The target is a DUF7793 domain-containing protein from Candidatus Amesbacteria, possibly a single domain of it: MPNQVFLGEDGFIHNIVQGDQDATAAQYIHDQTVKLASQLSVSNRPIKILSDLTDIGKVDSNARRIASNIIQETEVNKVAIFGGNRLMRHMVNLVIKATGKTDRVRYFDAFDQAISWLKS

The starting antibody Fv, with its heavy (HC) and light (LC) chains each numbered sequentially: VH: EVQLLESGGGVVQPGGSLRLSCAASGFNFKKYDMNWVRQAPGRGLEWVSAISEHNHITYYADSVKGRFTISRDNSKNTLYLQMNSLRAEDTAVYYCAKDSDGDSDWDFPDGLAYWGQGTLVTVSS VL: DIVMTQSPLSLPVTPGEPASISCRSSQSLDVLGGINLLDWYLQKPGQSPQLLIYLARTRASGVPDRFSGSGSGTDFTLKISRVEAEDVGVYYCMQDYGDPPTFGQGTRLEIK

Computed backbone of the complex, before any changes:
Amino acid sequence: MPNQVFLGEDGFIHNIVQGDQDATAAQYIHDQTVKLASQLSVSNRPIKILSDLTDIGKVDSNARRIASNIIQETEVNKVAIFGGNRLMRHMVNLVIKATGKTDRVRYFDAFDQAISWLKS
Amino acid sequence: EVQLLESGGGVVQPGGSLRLSCAASGFNFKKYDMNWVRQAPGRGLEWVSAISEHNHITYYADSVKGRFTISRDNSKNTLYLQMNSLRAEDTAVYYCAKDSDGDSDWDFPDGLAYWGQGTLVTVSS
Amino acid sequence: DIVMTQSPLSLPVTPGEPASISCRSSQSLDVLGGINLLDWYLQKPGQSPQLLIYLARTRASGVPDRFSGSGSGTDFTLKISRVEAEDVGVYYCMQDYGDPPTFGQGTRLEIK
């Protein structure tokens, strides 16, 4: 139901994406992520994001567009994404290829792989 | 070059079990999703199961859920399909298949570019 | 499950002539406004399937340019501009949008 966006003790921005995603839900994630990224940037800290799609539902076309814009607009060091269903994995990988950010954004099967990559 | 070699097919009674193997070579096996696809004699193709690059996510067609288990051993470059409670309608040639050799990373939706030669499973009384 | 419907199911062709195979899905395969998760495969007699086209329009490595894919949403077409004897076999479309992926029933292309 509600999406969660927070700065964790690990220093990473955590996005927990739950339920069906429309433009309003995706805009909330966008706005909170940009806010936290700005805080990290001002403190000269790396911007590393962990997105958990484990409980994601259906994603409408507006939400997909907003999610694509977040990846393109944010000056991130690394984004790790995990969970979700087959369609979500396909969508994420297509966006990564289209944006050319294959060295900064990656999809993983599980949390531990995502965390390991963010720490490297 | 990419090679996929299935084995473990044979004749089995209804209710029996078989374990199929697919030996992979010529690519970095652990980086790719792997798939099983089957074809009953004289019939079309049916996707059966897939497993993600690190054994964390498995997918199954409804027709095999609860009876088949896909797994992989990345240290042996081998894909497995454990088939239990076999039925006559499971009679088919079973292929293993992998995605195209695009990026070395992740489940990229560029089709099943590489297929093995298949192994025949016959379920008959 | 997404149902994939091919037509025709049998396609006799004179060598050198064009051929066209239709594939329709029970729901849209469009992702990200213009990318469609539809593949085309050929299974030649006695062989394993081989990939021809992915993402509806992208030709796989080593596939001759007489093969082309088109369409979007729910309607897709595979065209062969000039059929050759080696093109005989069964053509399948497959969607990779839904869970599970599903194939069409196949189109048998034969030389008449």

Every structure and ranking here came from computed predictions of the interface, and none was checked by experiment.

## Design 1

The starting antibody served as the first template, the design against which swaps were judged. HC H54S + HC P109G + LC D96T changed CDR-H2, CDR-H3 and CDR-L3. The template had no reliable placement on the target, so the old residues had no known partners.

The design ranked lower and was dropped. Its placement was also uncertain, leaving no contacts to explain the result.

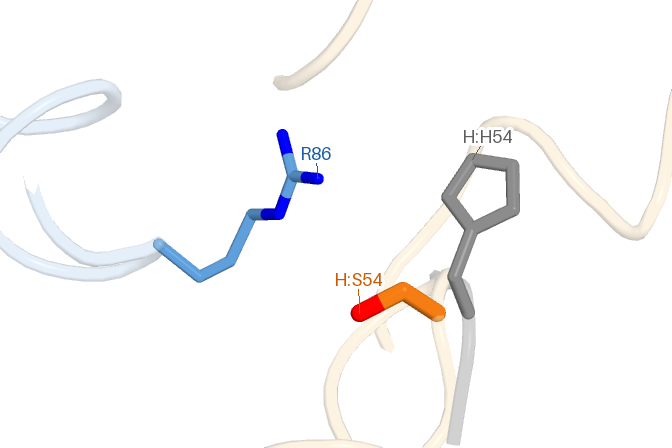
HC H54S near target R86, with the template overlaid on the new pose (old side chain gray, new orange, target blue). Only one of the repeated predictions is pictured each time, with dashes for its possible hydrogen bonds; the text goes by what most predictions agree on, which may be fewer bonds.

## Design 2

HC S52H + HC D105Y + HC F108L put larger rings at a CDR-H2 and a CDR-H3 position and removed a ring elsewhere in CDR-H3. The old residues' contacts were unknown.

This combination also ranked below the template. It found no dependable pose, and no single swap could be blamed.

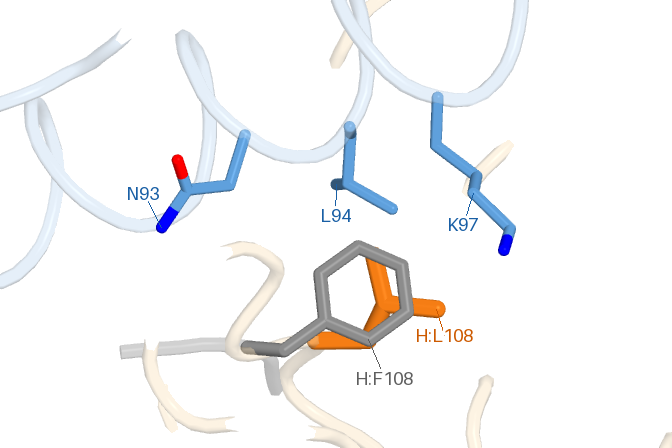
HC F108L with target N93, L94 and K97.

## Design 3

HC E53D + HC H56Y + LC L32R shortened an acid and enlarged a ring in CDR-H2, and added a positive charge to CDR-L1. None of these positions had an established partner.

A lower ranking followed. The binding mode stayed unresolved, so the cause was unclear.

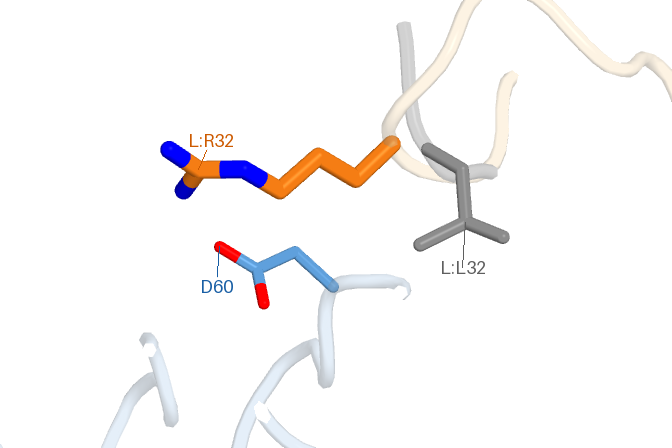
LC L32R and target D60, with the template overlaid on the new pose.

## Design 4

LC D96I + LC Y97P replaced neighboring CDR-L3 residues, whose contacts were undefined, with nonpolar ones.

The pair ranked lower, again without a trustworthy pose to interpret. The starting antibody remained the template.

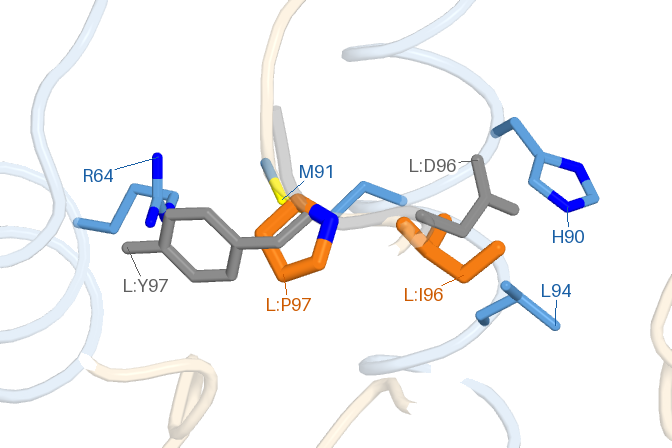
LC D96I + LC Y97P among target R64, H90, M91 and L94, with the template overlaid on the new pose.

## Design 5

HC W106Y + LC I35D placed a smaller aromatic residue in CDR-H3 and an acid in CDR-L1. Neither old side chain could be assigned a contact.

This design ranked higher and became the template, now with a credible pose. HC Y106 lay against target N93, I96 and T102, while LC D35 touched target L94. Both thus reached the target helix that includes R86 through K97. Tyrosine, with its flat ring and polar tip, may have suited this mixed surface better than bulky tryptophan, but the two swaps were never separated.

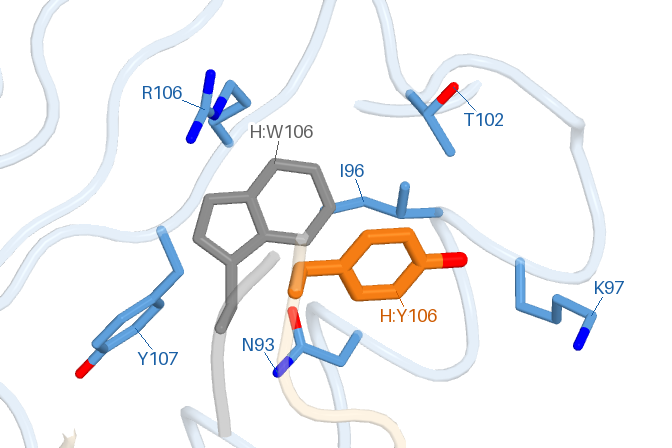
HC W106Y with target N93, I96, K97, T102, R106 and Y107.

## Design 6

HC D101Y + HC Y106N moved an aromatic ring from one CDR-H3 position to another. HC D101 had no consistent partner, whereas HC Y106 rested on target N93, I96 and T102.

The design fell lower in the ranking. HC Y101 did reach target R89, H90 and N93, but HC N106 only grazed K97 and T102. HC P109 also left target H90 and L94, and the HC D107 backbone lost its hydrogen bond to N93. The new ring apparently could not make up for these losses.

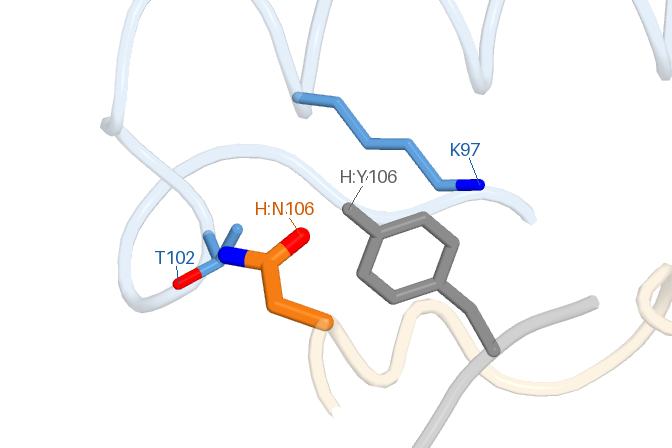
HC Y106N with target K97 and T102, the template overlaid on the new pose.

## Design 7

Next came HC Y59L + HC D105T + LC Y97F. HC Y59 lay against target R86, HC D105 brushed R106, and LC Y97 contacted L87.

The result ranked far lower, and the pose became unreliable again. The swaps removed two tyrosine hydroxyls, an aromatic ring and a negative charge, all features that can suit an arginine-rich surface. Which loss mattered could not be determined.

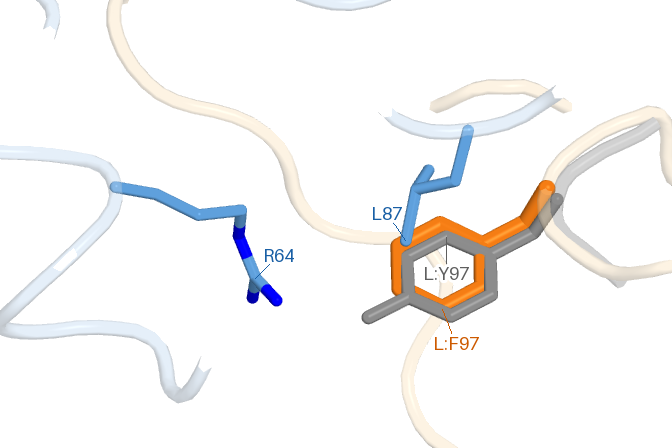
LC Y97F near target R64 and L87, with the variant overlaid on the template's pose.

## Design 8

HC D110F was a lone swap in CDR-H3, at an aspartate that made no lasting contact with the target.

It ranked higher and was carried forward. HC F110 settled against target H90, N93, L94 and K97, covering successive turns of the helix. HC Y106 gained hydrogen bonds to target N93 and the Y107 backbone, and also met R106. The HC D107 bond to N93 and the HC P109 contact with L94 were lost. Here the gain belonged to one swap, probably because an idle charge gave way to a ring that could bury exposed helix surface.

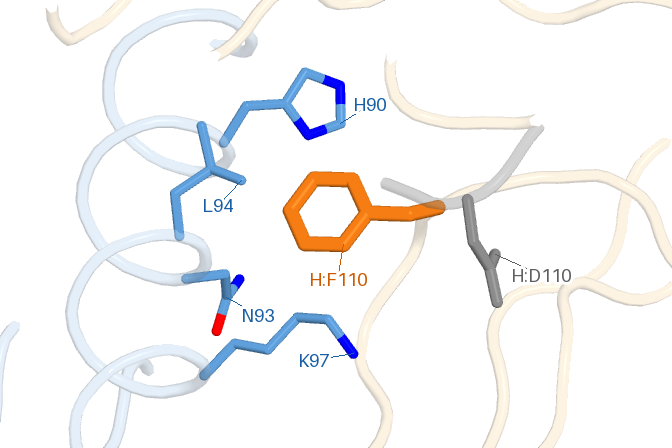
HC D110F with target H90, N93, L94 and K97.

## Design 9

HC D103A + LC G34V altered CDR-H3 and CDR-L1 at positions with no persistent target contact.

The ranking dropped far lower. Neither new residue engaged the target, yet HC H56 lost target D109 and A110, and HC Y106 no longer lay against N93. Direct contacts at the swapped sites did not explain this. An effect on loop shape was plausible, since glycine allows backbone angles that valine resists.

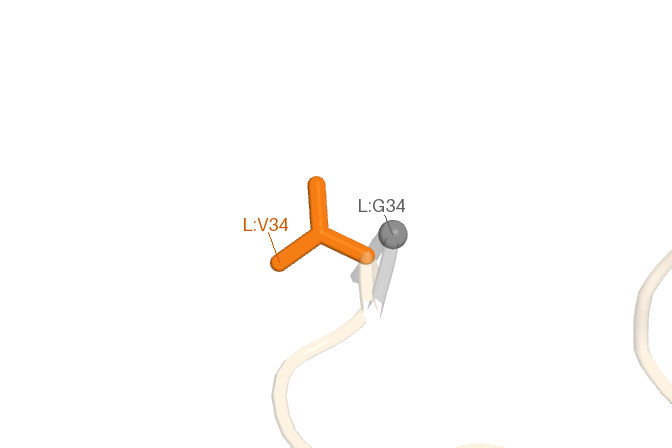
LC G34V, with no target residue near enough to be drawn.

## Design 10

HC A50D + HC Y59E + LC D35K added acids to CDR-H2 and reversed a charge in CDR-L1. HC A50 had skimmed target R86, HC Y59 had lain against it, and LC D35 had touched L94.

This design ranked far below the template. HC D50 formed a salt bridge with target R86, and LC K35 kept the L94 contact. However, HC E59 only grazed N85, and HC Y106 lost its hold on N93 and I96. The new salt bridge, along with hydrogen bonds gained elsewhere, seemingly did not compensate for the lost tyrosine contacts.

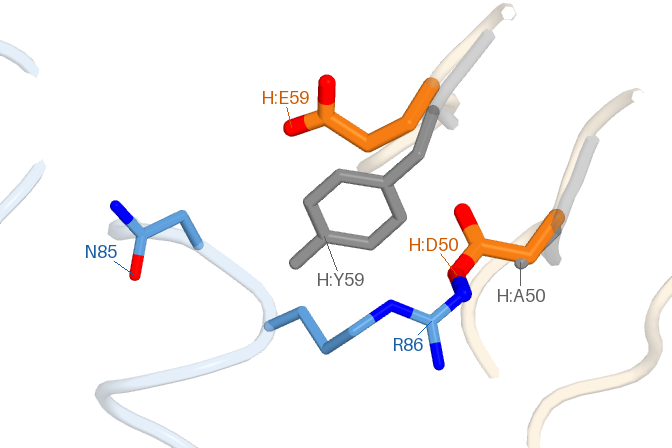
HC Y59E + HC A50D with target N85 and R86, the template overlaid on the new pose.

## Design 11

HC E53P + HC I57N + LC P101L changed CDR-H2 and CDR-L3. HC E53 made slight contact with target D109, HC I57 rested on that same residue, and LC P101 touched R86.

The trio ranked higher and became the template. HC P53 now sat against target D109, HC N57 brushed G84, and LC L101 stayed on R86. Target R86 also gained salt bridges with HC D33 and HC D99, and its backbone bonded to HC Y59. Some contacts went, including HC F110 with target K97. Removing an acid beside D109 may have eased repulsion, and the R86 network probably helped, but no swap was tested alone.

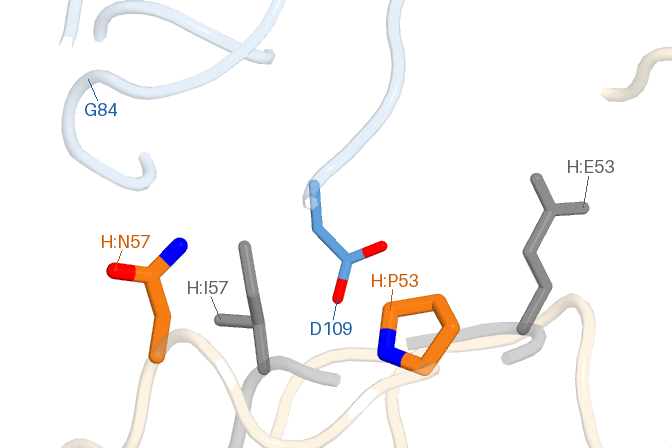
HC E53P + HC I57N with target G84 and D109.

## Design 12

HC D105S + HC F108S put two serines into CDR-H3. HC D105 had formed a salt bridge with target R106, and HC F108 had covered N93, I96, K97 and T102.

Together they ranked far lower. HC S105 scarcely reached target N93, and HC S108 offered just a backbone hydrogen bond to K97. HC D101 gained bonds to target H90 and N93, but the salt bridge from HC D99 to R89 broke. Losing the ring, the charge or both could have accounted for the drop.

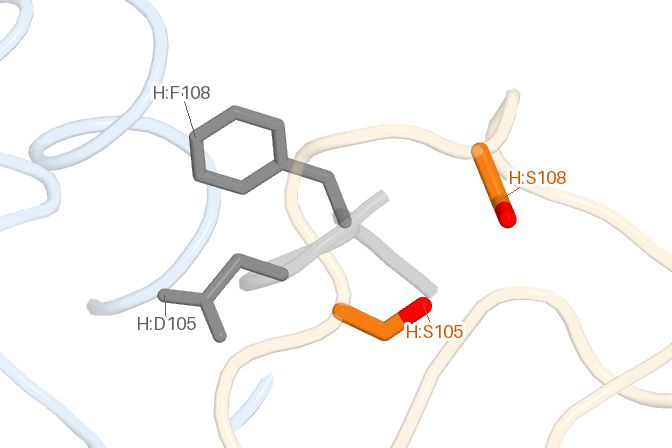
HC F108S + HC D105S, with the template overlaid on the new pose and no target residue within drawing range.

## Design 13

HC H54S + LC D99N revisited a swap from design 1. HC H54 hydrogen-bonded to target D109 and leaned on Q113, while LC D99 had no regular partner.

The design placed lower than the template. HC S54 kept the hydrogen bonding to D109 but lost Q113, and LC N99 remained unengaged. Histidine's longer reach may have mattered, although the lost LC charge could not be ruled out.

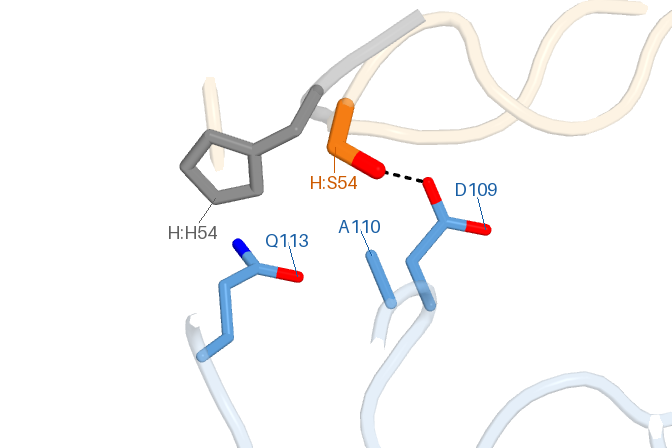
HC H54S with target D109, A110 and Q113.

## Design 14

HC F108S was made by itself, removing the ring that lay across target N93, I96, K97 and T102.

It ranked far lower. HC S108 made only glancing contact with target K97. As in design 12, HC H54 lost a hydrogen bond to target D109 and HC D99 lost its salt bridge with R89. This swap was therefore enough to cause a large drop, suggesting that the phenylalanine both covered the helix end and steadied the wider interface.

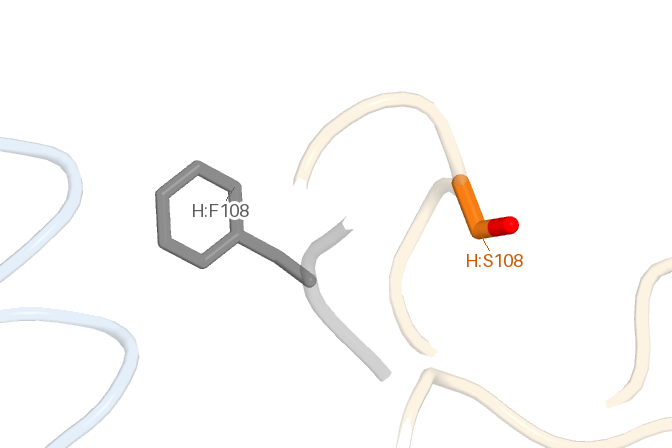
HC F108S, with the template overlaid on the new pose and no target residue close enough to show.

## What the target wants

Design 11 was the best overall, ranking far higher than the start with a confidently predicted interface. It carried HC E53P + HC I57N + HC W106Y + HC D110F + LC I35D + LC P101L.

Its sequence: VH: EVQLLESGGGVVQPGGSLRLSCAASGFNFKKYDMNWVRQAPGRGLEWVSAISPHNHNTYYADSVKGRFTISRDNSKNTLYLQMNSLRAEDTAVYYCAKDSDGDSDYDFPFGLAYWGQGTLVTVSS VL: DIVMTQSPLSLPVTPGEPASISCRSSQSLDVLGGDNLLDWYLQKPGQSPQLLIYLARTRASGVPDRFSGSGSGTDFTLKISRVEAEDVGVYYCMQDYGDPLTFGQGTRLEIK

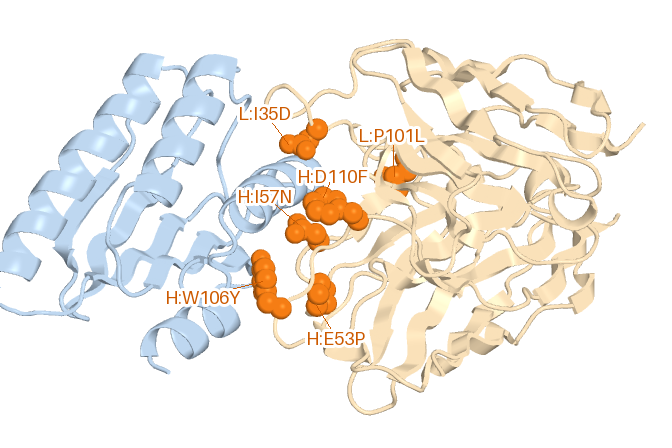
The final complex, with the target pale blue, the antibody pale orange and the changed side chains as orange spheres.

The predictions favored aromatic CDR-H3 side chains over the target surface from H90 to T102. Phenylalanines at HC 108 and HC 110 had the clearest support, each from a single swap. Tyrosine at HC 106 added hydrogen bonds to target N93 and the Y107 backbone. Nonpolar LC V31 and LC L32 covered target M91 and L94, with LC Y97 on L87.

Around these, the favored model paired acids with target arginines: HC D33 and HC D99 with R86 and R89, LC D96 with R86, and HC D105 with R106. HC Y59 also held R86. Target D109 was met by hydrogen-bond donors at HC S52 and HC H54, and by uncharged HC P53.

The predictions argued most clearly against serine at HC 108. Grouped swaps also counseled caution about giving up the tyrosines at HC 59 and HC 106, even for new contacts, and about assuming that loop residues without target contacts were free to change.